The target was a ferroxidase from the fungal group Agaricomycotina, or possibly one domain of that enzyme. Its site consisted mostly of loops and short stretches of strand, with a mix of hydrophobic, polar and charged side chains. The binder was a nanobody of 118 residues. Every structure and binding effect described here came from calculation, not experiment.

The target sequence: MNPSPLSAEDYHKLSDRAMDNILESLEEAIDAGVGRNAEEGWESGVLTLSCGPHGTYVLNKQPPNQQIWLSSPLSGPKRYDYSLGVWFYTRDGSTLKQLMEAELAELAGESVGVWVERR

The starting nanobody: QVQLVEYGGGSVQAGGYLRLSCVASGSLLGLIVSGWYRQAPGKERELVASIISEDNIKYADSVKGRFTISRDNAKNTVYLQMNSLKPEDTAVYYCAAVSRYNVREIYWGQGTQVTVSS

The predicted pose of the binder on its target:
Amino acid sequence: MNPSPLSAEDYHKLSDRAMDNILESLEEAIDAGVGRNAEEGWESGVLTLSCGPHGTYVLNKQPPNQQIWLSSPLSGPKRYDYSLGVWFYTRDGSTLKQLMEAELAELAGESVGVWVERR
Amino acid sequence: QVQLVEYGGGSVQAGGYLRLSCVASGSLLGLIVSGWYRQAPGKERELVASIISEDNIKYADSVKGRFTISRDNAKNTVYLQMNSLKPEDTAVYYCAAVSRYNVREIYWGQGTQVTVSS
């Protein structure tokens, strides 16, 4: 009994949820005063987080590959796949949530909670 | 290539506990995410828990606080400790795993029945 891989409809549902959750997490952090001069943005399916002199994070959906692509000013580009309830990076097994929380904490100097697969 | 075999299913009374095991064999290089799904009669298969590492574990809301997933890499085994079992936990439980080489393919075990009676 082997159910089908991720359908296009499920990909959009899951990736839209992830992008929305990340955006809301960033909005909450910025509203609480976390991070100096950080500014989030959303336009045409692309999420940005400007971190001033540290650079800009960019996240976007990549439907043909069923991935979420991340450009990190600290660690470079990463491409996340989804399976078994998680967005993960195949090269090392790290997750999108783990990367965002670890790097934002480094930049902000304090813990930053980021919801991805669910709030 | 990869074969998954579940152990530990059975019948228990509500409030009881069971521990499921999933032993992997075959070509194990590349397995990166493991997990448990369950399917009750007439319902869709649902994710119960998944694990990439001890720091990256997911649970369904309905089992959080009662179930614990863990992995023993030396034994190529993934466990699901199920405490405080309820009749609604009755289902066939399936082990699942994903290889980094083809993330769109899920390896499945044959399933093991868990029955919780009131």
């Amino acid at each position: 009994m082997n159910p089908s891989p991720l359908s296009a409809e499920d990909y959009h549902k899951l990736s839209d949820r992830a992008m929305d959750n990340i955006l809301e997490s960033l909005e909450e952090a910025i509203d609480a005063g976390v991070g100096r001069n950080a500014e989030e943005g959303w336009e045409s399916g692309v999420l940005t987080l400007s971190c001033g002199p540290h650079g800009t994070y960019v996240l976007n959906k990549q439907p043909p590959n069923q991935q979420i692509w991340l450009s990190s000013p600290l660690s470079g580009p990463k491409r996340y796949d989804y399976s078994l309830g998680v967005w993960f990076y195949t090269r090392d097994g790290s997750t999108l949530k783990q990367l965002m929380e670890a790097e934002l904490a480094e930049l902000a100097g304090e813990s930053v909670g980021v919801w991805v697969e669910r709030r | 290539q990869v074969q998954l075999v579940e152990y530990g299913g059975g019948s228990v009374q509500a409030g009881g506990y069971l521990r499921l095991s999933c032993v992997a064999s075959g070509s194990l290089l590349g397995l990166i995410v493991s997990g448990w799904y369950r399917q009750a009669p007439g319902k869709e298969r649902e994710l119960v828990a998944s694990i990439i590492s001890e720091d990256n574990i997911k649970y369904a809301d309905s089992v959080k606080g009662r179930f614990t997933i863990s992995r023993d890499n030396a034994k190529n085994t993934v466990y699901l400790q199920m405490n405080s079992l309820k009749p609604e936990d009755t289902a066939v439980y399936y082990c699942a795993a994903v290889s980094r080489y083809n993330v769109r393919e899920i390896y499945w075990g044959q399933g093991t029945q868990v029955t919780v009676s009131s």

Numbering runs sequentially along each chain and follows no antibody scheme. In the starting model, the nanobody's three binding loops (CDR1, CDR2 and CDR3) and part of its framework covered the target from Asp81 to Gln98, with further contacts at Asn65, Gln66 and both ends of the chain. Each candidate carried one or more replacements in the nanobody and was compared with the template, the best design up to that point.

The first candidate carried S34D in CDR1, and its predicted affinity was far lower. Ser34 had only grazed the target's Leu84, and with aspartate there the complex could not be modelled reliably. A charge beside a hydrophobic side chain may have been costly, since aspartate gives up its water reluctantly.

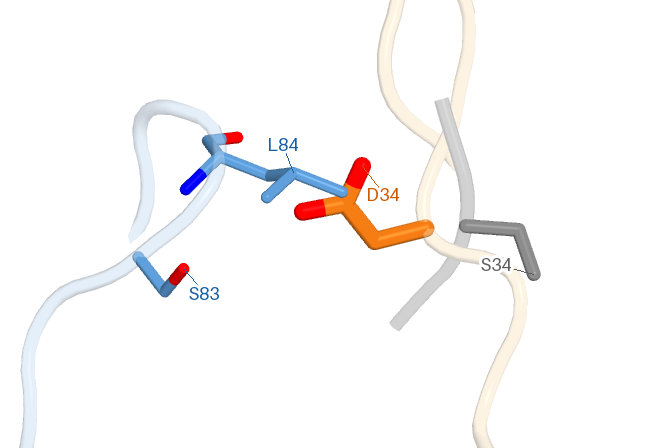
S34D laid onto the template's pose near target Ser83 and Leu84, with the old side chain gray, the new one orange and target residues blue. Each close-up shows one of several predicted models, with close polar atoms joined by dashes; some don't hold up in repeat predictions, and the text doesn't count them.

I106R, in CDR3, was strongly disfavored by the calculation. Ile106 had rested against the target's Leu84, whereas the arginine variant found no dependable binding arrangement. Trading a compact hydrocarbon for a long, charged side chain probably spoiled that hydrophobic contact.

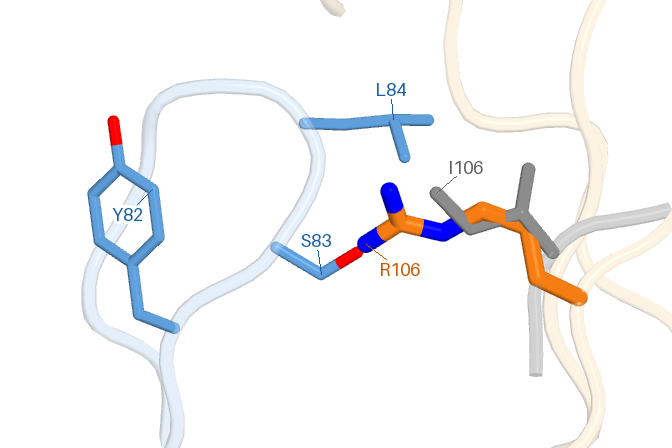
I106R on the template's pose, with target Tyr82, Ser83 and Leu84.

With I52R, Y59T and R100I together, predicted affinity fell sharply. In CDR2, Ile52 had packed against the target's Val86, Phe88 and Gly93, while Tyr59 just reached its Arg118. In CDR3, Arg100 had hydrogen-bonded to the backbone of target Thr90 and Arg91, which an isoleucine side chain cannot do. No trustworthy pose emerged, and the blame could not be divided.

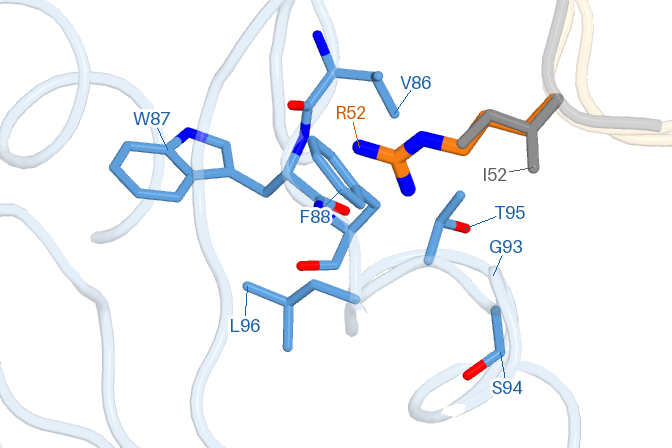
I52R on the template's pose, among target residues including Val86, Phe88 and Gly93.

The next candidate paired R100H with I106D, and predicted affinity was much lower. Its placement on the target was uncertain. Histidine may have been too short to keep Arg100's backbone hydrogen bonds, and aspartate again put a charge where Ile106 had met the target's Leu84.

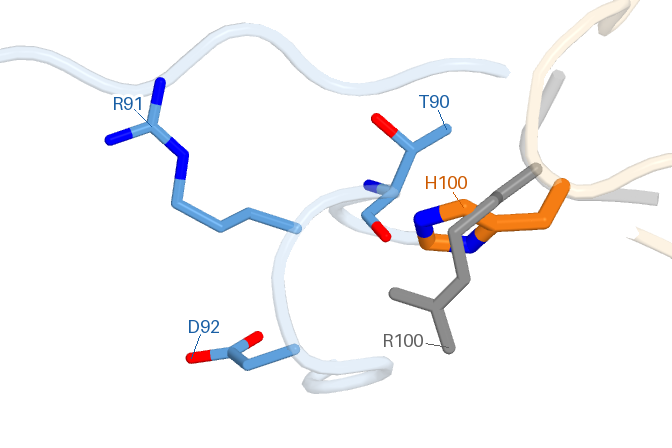
R100H on the template's pose, beside target Thr90, Arg91 and Asp92.

I32H, S34A and R104K came next, and the calculation heavily disfavored them. Ile32 of CDR1 had lain against target Phe88, Thr90 and Gly93, and Arg104 of CDR3 had hydrogen-bonded to target Gln66 and the Asn65 backbone. A more polar histidine might have fitted the first patch poorly, but without a reliable model none of the three replacements could be singled out.

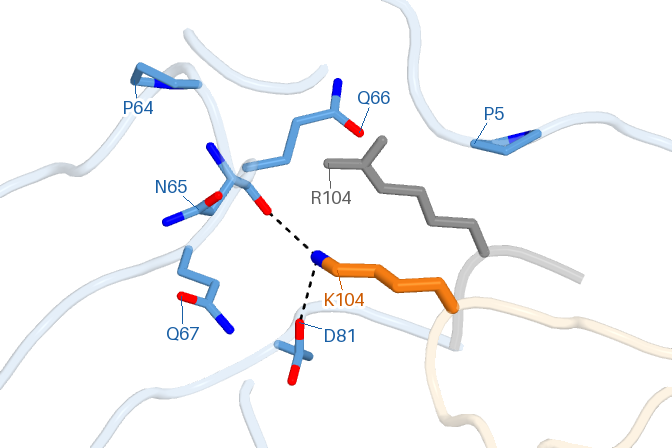
R104K with nearby target residues, including Asn65, Gln66 and Asp81.

Combining I32T, S50Y and V98I decreased predicted affinity greatly. Ser50 of CDR2 had touched the target's Leu84 and hydrogen-bonded to its backbone, and Val98 of CDR3 had packed on target Ser83 and Leu84. Larger side chains may have crowded this area, while threonine offered target Phe88 less hydrophobic surface than Ile32 had. The resulting pose was too uncertain to check either idea.

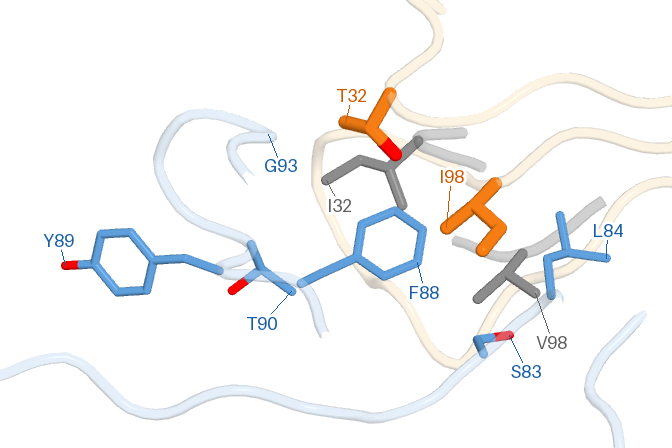
V98I and I32T near target Ser83, Leu84, Phe88, Thr90 and Gly93.

For I52R, Y59E and R104F, predicted affinity was far below the template's, with no convincing complex. Arginine again displaced Ile52 from a largely hydrophobic patch, and phenylalanine could not supply Arg104's hydrogen bonds to target Asn65 and Gln66. The effect of glutamate at the lightly engaged position 59 could not be separated from theirs.

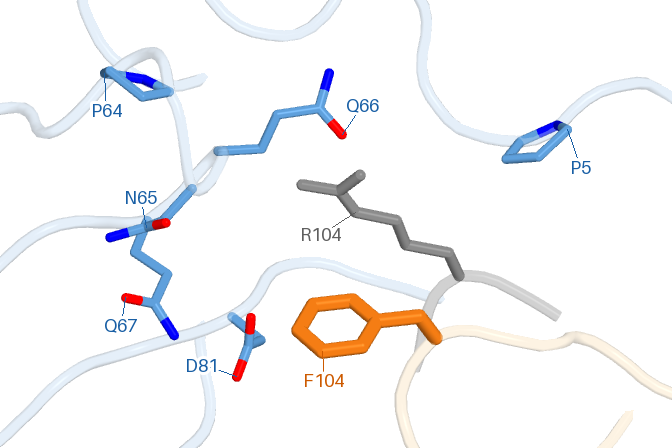
R104F on the template's pose, near target Asn65, Gln66 and Asp81.

A candidate with V33F, G35I and V103Y was strongly disfavored by the calculation. In CDR1, Val33 had contacted target Leu84 and Phe88, and Gly35 had skimmed Leu84. In CDR3, Val103 had met target Asp81 and Phe88. All three replacements added bulk, so crowding was a plausible reason that no credible pose remained.

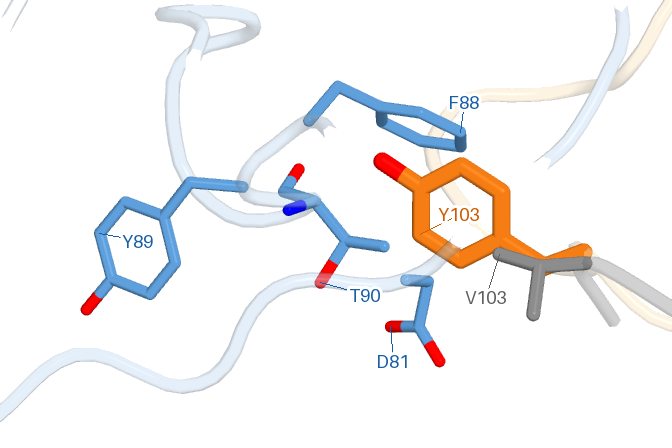
V103Y on the template's pose, with target Asp81, Phe88, Tyr89 and Thr90.

S50M with I106Q brought a large decrease in predicted affinity. Both positions had faced the target's Leu84. Methionine lacked the hydroxyl with which Ser50 reached that residue's backbone, and glutamine was more polar than Ile106. Either change could have accounted for the poorly defined complex.

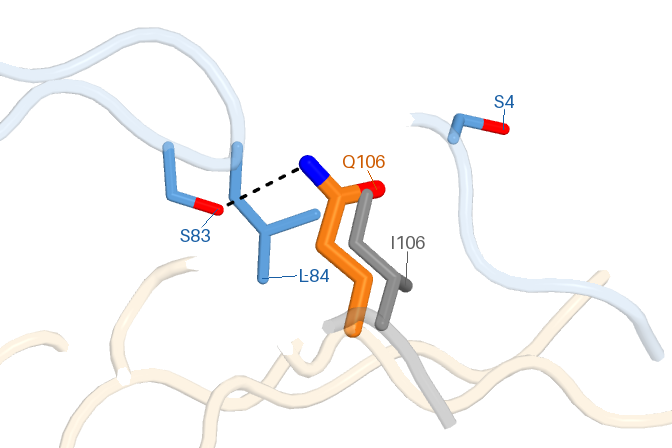
I106Q beside target Ser4, Ser83 and Leu84.

R104Y was tried alone, and predicted affinity dropped steeply. Arg104's contacts with target Asn65 and Gln66 gave way to an unreliable model. Tyrosine can hydrogen-bond, but its rigid, neutral ring apparently could not stand in for a flexible, positive side chain at this polar edge.

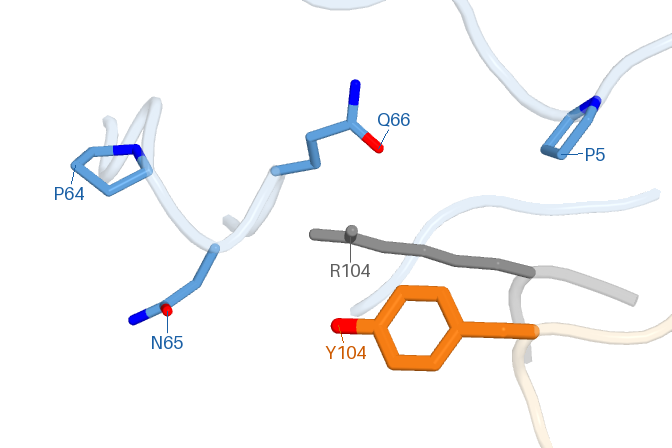
R104Y on the template's pose, near target Pro5, Pro64, Asn65 and Gln66.

The calculation strongly disfavored the combination of G35L, K58G and A97G. Lys58 of CDR2 had packed on target Val86 and formed a salt bridge with target Glu117, and glycine could do neither. Gly35 and CDR3's Ala97 had only brushed the target's Leu84, so leucine may have been too large, while the new glycines may have loosened the backbone. No settled pose was available to distinguish these causes.

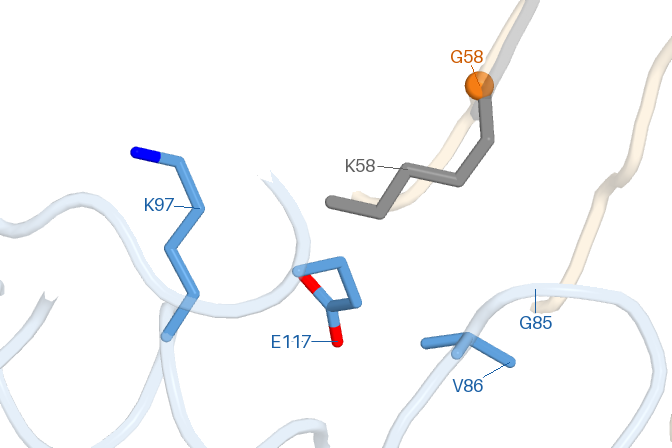
K58G on the template's pose, with target Gly85, Val86, Lys97 and Glu117.

Y59E was then tried by itself, and predicted affinity increased. Like the tyrosine, the glutamate made only slight contact with the target's Arg118, and elsewhere Arg104 lost its hydrogen bond to the target's Asn65 backbone. The contacts did not explain the gain, although longer-range attraction to Arg118 was possible. This candidate became the template, and it suggested that I52R, R104F or both had caused the earlier loss in which Y59E took part.

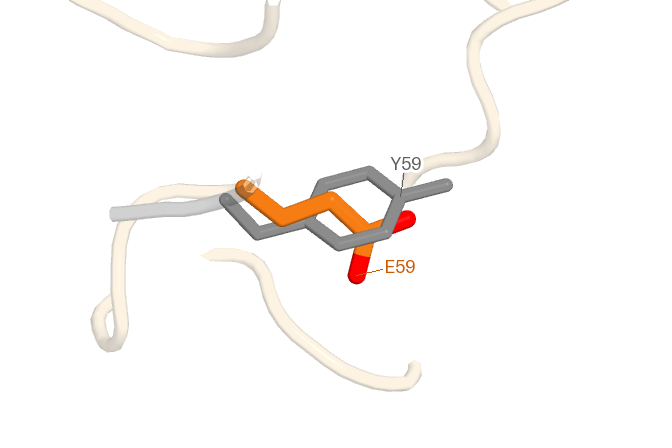
Y59E, with no target residue close enough to be drawn.

Adding K58V, A96N and R100N made predicted affinity far lower and left the pose unresolved. Valine could not keep Lys58's salt bridge to target Glu117. Asparagine brought a polar group to CDR3 position 96, close to the target's Leu84, and at position 100 it was probably too short to reach the target's Thr90 and Arg91 backbone. The individual effects remained unknown.

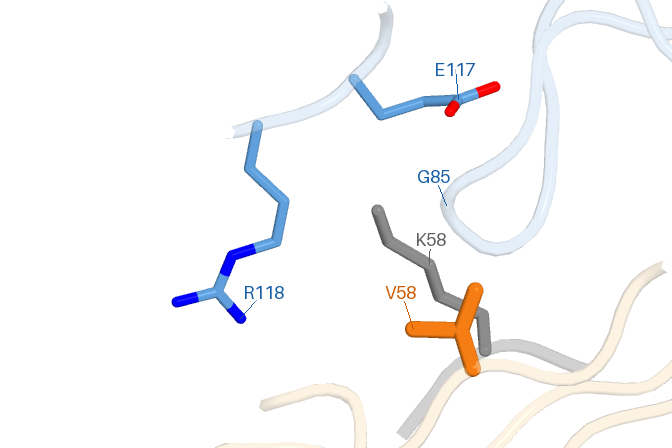
K58V on the template's pose, near target Gly85, Glu117 and Arg118.

With K58Y, R100P and R104K, predicted affinity was lower. Tyr58 packed on target Arg118 in place of the old salt bridge to Glu117, and the nanobody's Asp61 lost its own salt bridge to Arg118. Pro100 kept none of arginine's hold on target Thr90 and Arg91. Lys104 exchanged contact with target Gln66 for a hydrogen bond to the Asn65 backbone and a salt bridge to Asp81, which apparently did not offset the losses.

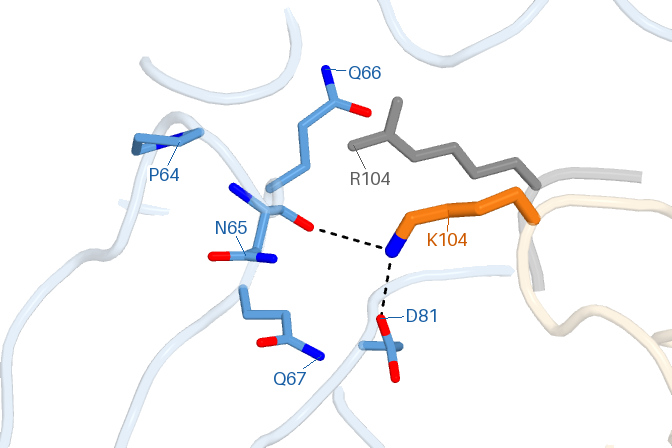
R104K among target Pro64, Asn65, Gln66, Gln67 and Asp81.

E54R and K58V, both in CDR2, were favored by the calculation. Position 54 had no consistent target contact before or after. Val58 gave up the salt bridge to target Glu117 and packed against target Val86, so a hydrophobic contact may have served better than an ion pair that competed with water. The charge reversal at position 54 could also have contributed. Both replacements entered the template, and the earlier loss involving K58V now seemed more likely to have come from A96N or R100N.

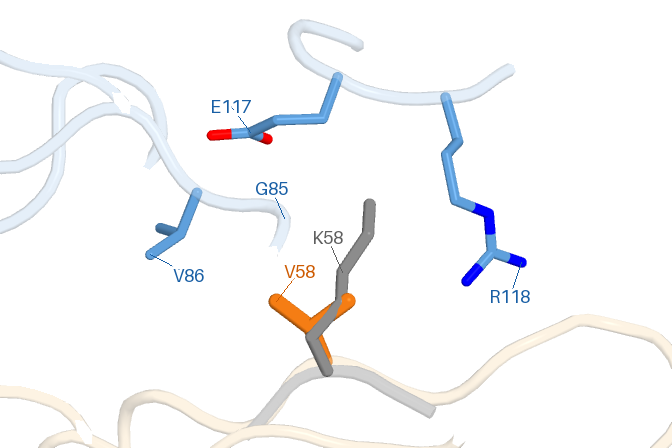
K58V with target Gly85, Val86, Glu117 and Arg118.

Predicted affinity was higher with I52T, N56G and R104K. Thr52 kept isoleucine's contact with target Val86, lost the packing on Phe88, and hydrogen-bonded to the Gly93 backbone. Gly56 surrendered asparagine's hydrogen bonds to target Thr95 and Gln98, and Lys104 retained only faint contact with target Pro5, Asn65 and Gln66. Meanwhile Arg54 settled against target Asp92, Gly93 and Ser94, although Val98 and Arg100 lost packing on target Ser83 and Thr90, respectively. Smaller side chains may have let CDR2 sit closer, but no replacement could be credited alone. All three were carried into the template.

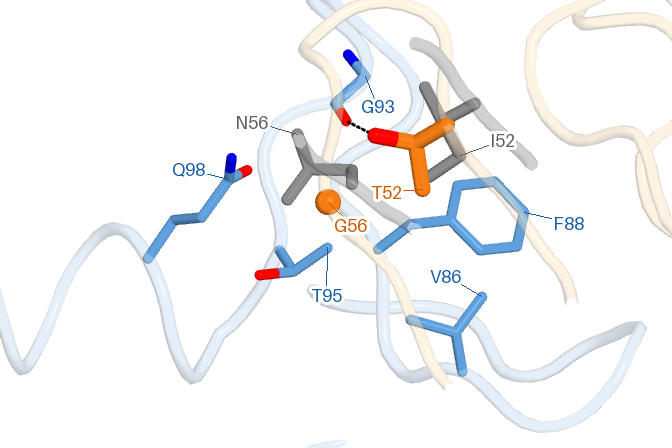
I52T and N56G near target Val86, Phe88, Gly93, Thr95 and Gln98.

G56T with A96G decreased predicted affinity sharply. Thr56 packed on target Thr95 and hydrogen-bonded to Gln98, but the nanobody's Arg54 lost its backbone hydrogen bond to that glutamine, and Thr52 left target Val86. Gly96 scarcely reached the target's Leu84, against which alanine had packed, and framework Leu47 lost contact with it too. New contacts with target Met1 and Asp81 apparently counted for less than this hydrophobic packing.

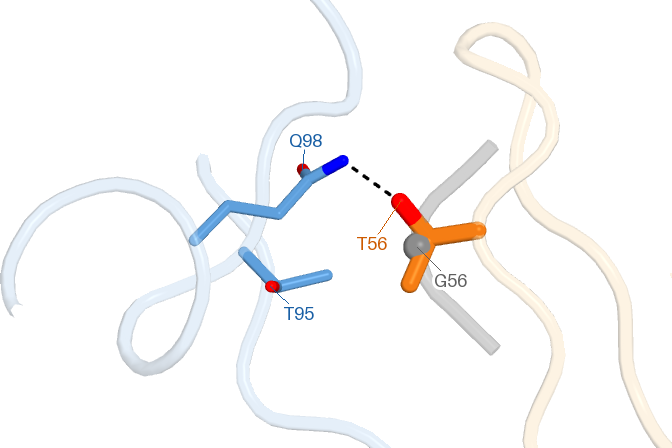
G56T beside target Thr95 and Gln98.

G56Y and V98L were strongly disfavored by the calculation. Tyr56 spread across target Val86, Thr95, Lys97 and Gln98 and hydrogen-bonded to Glu117. However, Leu98 met target Phe88 instead of Leu84, and the nanobody's Tyr37 and Ala96 also came away from Leu84. Val58 lost its packing on target Glu117, and the nanobody's Lys64 approached the like-charged target Arg118. The added bulk seemed to have shifted the binder, gaining contacts at the edge at the expense of the center.

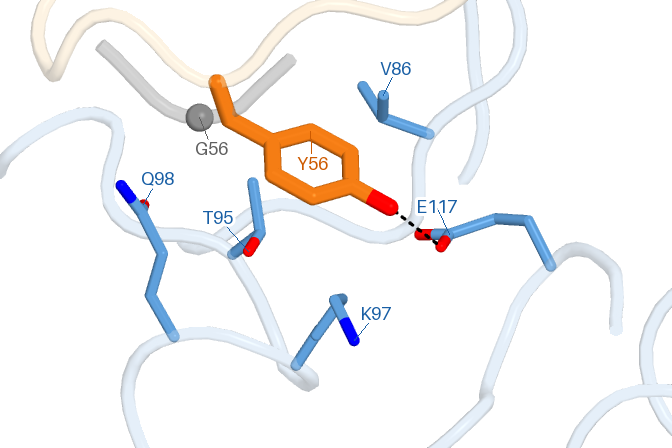
G56Y with target Val86, Thr95, Lys97, Gln98 and Glu117.

The best design overall carried I52T, E54R, N56G, K58V, Y59E and R104K. Its predicted affinity was far higher than that of the starting nanobody, and its interface was modelled with confidence.

Its sequence: QVQLVEYGGGSVQAGGYLRLSCVASGSLLGLIVSGWYRQAPGKERELVASITSRDGIVEADSVKGRFTISRDNAKNTVYLQMNSLKPEDTAVYYCAAVSRYNVKEIYWGQGTQVTVSS

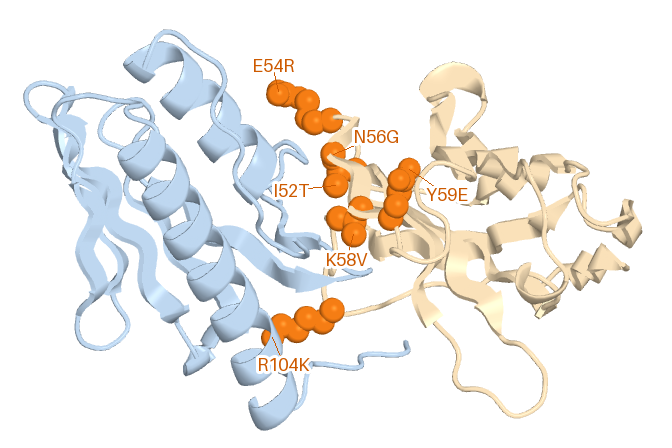
The whole final complex, with the target pale blue, the binder pale orange and the side chains that differ from the start as orange spheres.

Above all, the predictions favored a close, mostly hydrophobic fit around the target's Leu84. The nanobody supplied it with Val33, Tyr37, Leu47, Ala96, Val98 and Ile106, plus Ser50, whose hydroxyl suited the leucine's backbone. Ile32, Val33 and Val103 covered the target's Phe88 with branched aliphatic side chains. Charge near Leu84 was the clearest thing to avoid, since S34D and I106R each lowered predicted affinity greatly on their own. Extra bulk around this patch was also disfavored, though it was tested only in combinations.

Along the target's stretch from Val86 to Gln98, the calculation preferred a mostly compact CDR2. Threonine at 52 and valine at 58 met Val86, glycine at 56 left room, and arginine at 54 lay against the Asp92 to Ser94 loop, although these replacements were favored only in groups. Near the target's Arg118 it preferred acidic residues, with Asp61 forming a salt bridge and Glu59 hydrogen-bonding through its backbone. Position 104 accepted arginine or lysine, whereas candidates with an aromatic ring there were disfavored, as was every candidate that replaced Arg100. Throughout, the predictions gave little reward for new peripheral contacts when the packing around Leu84 came loose.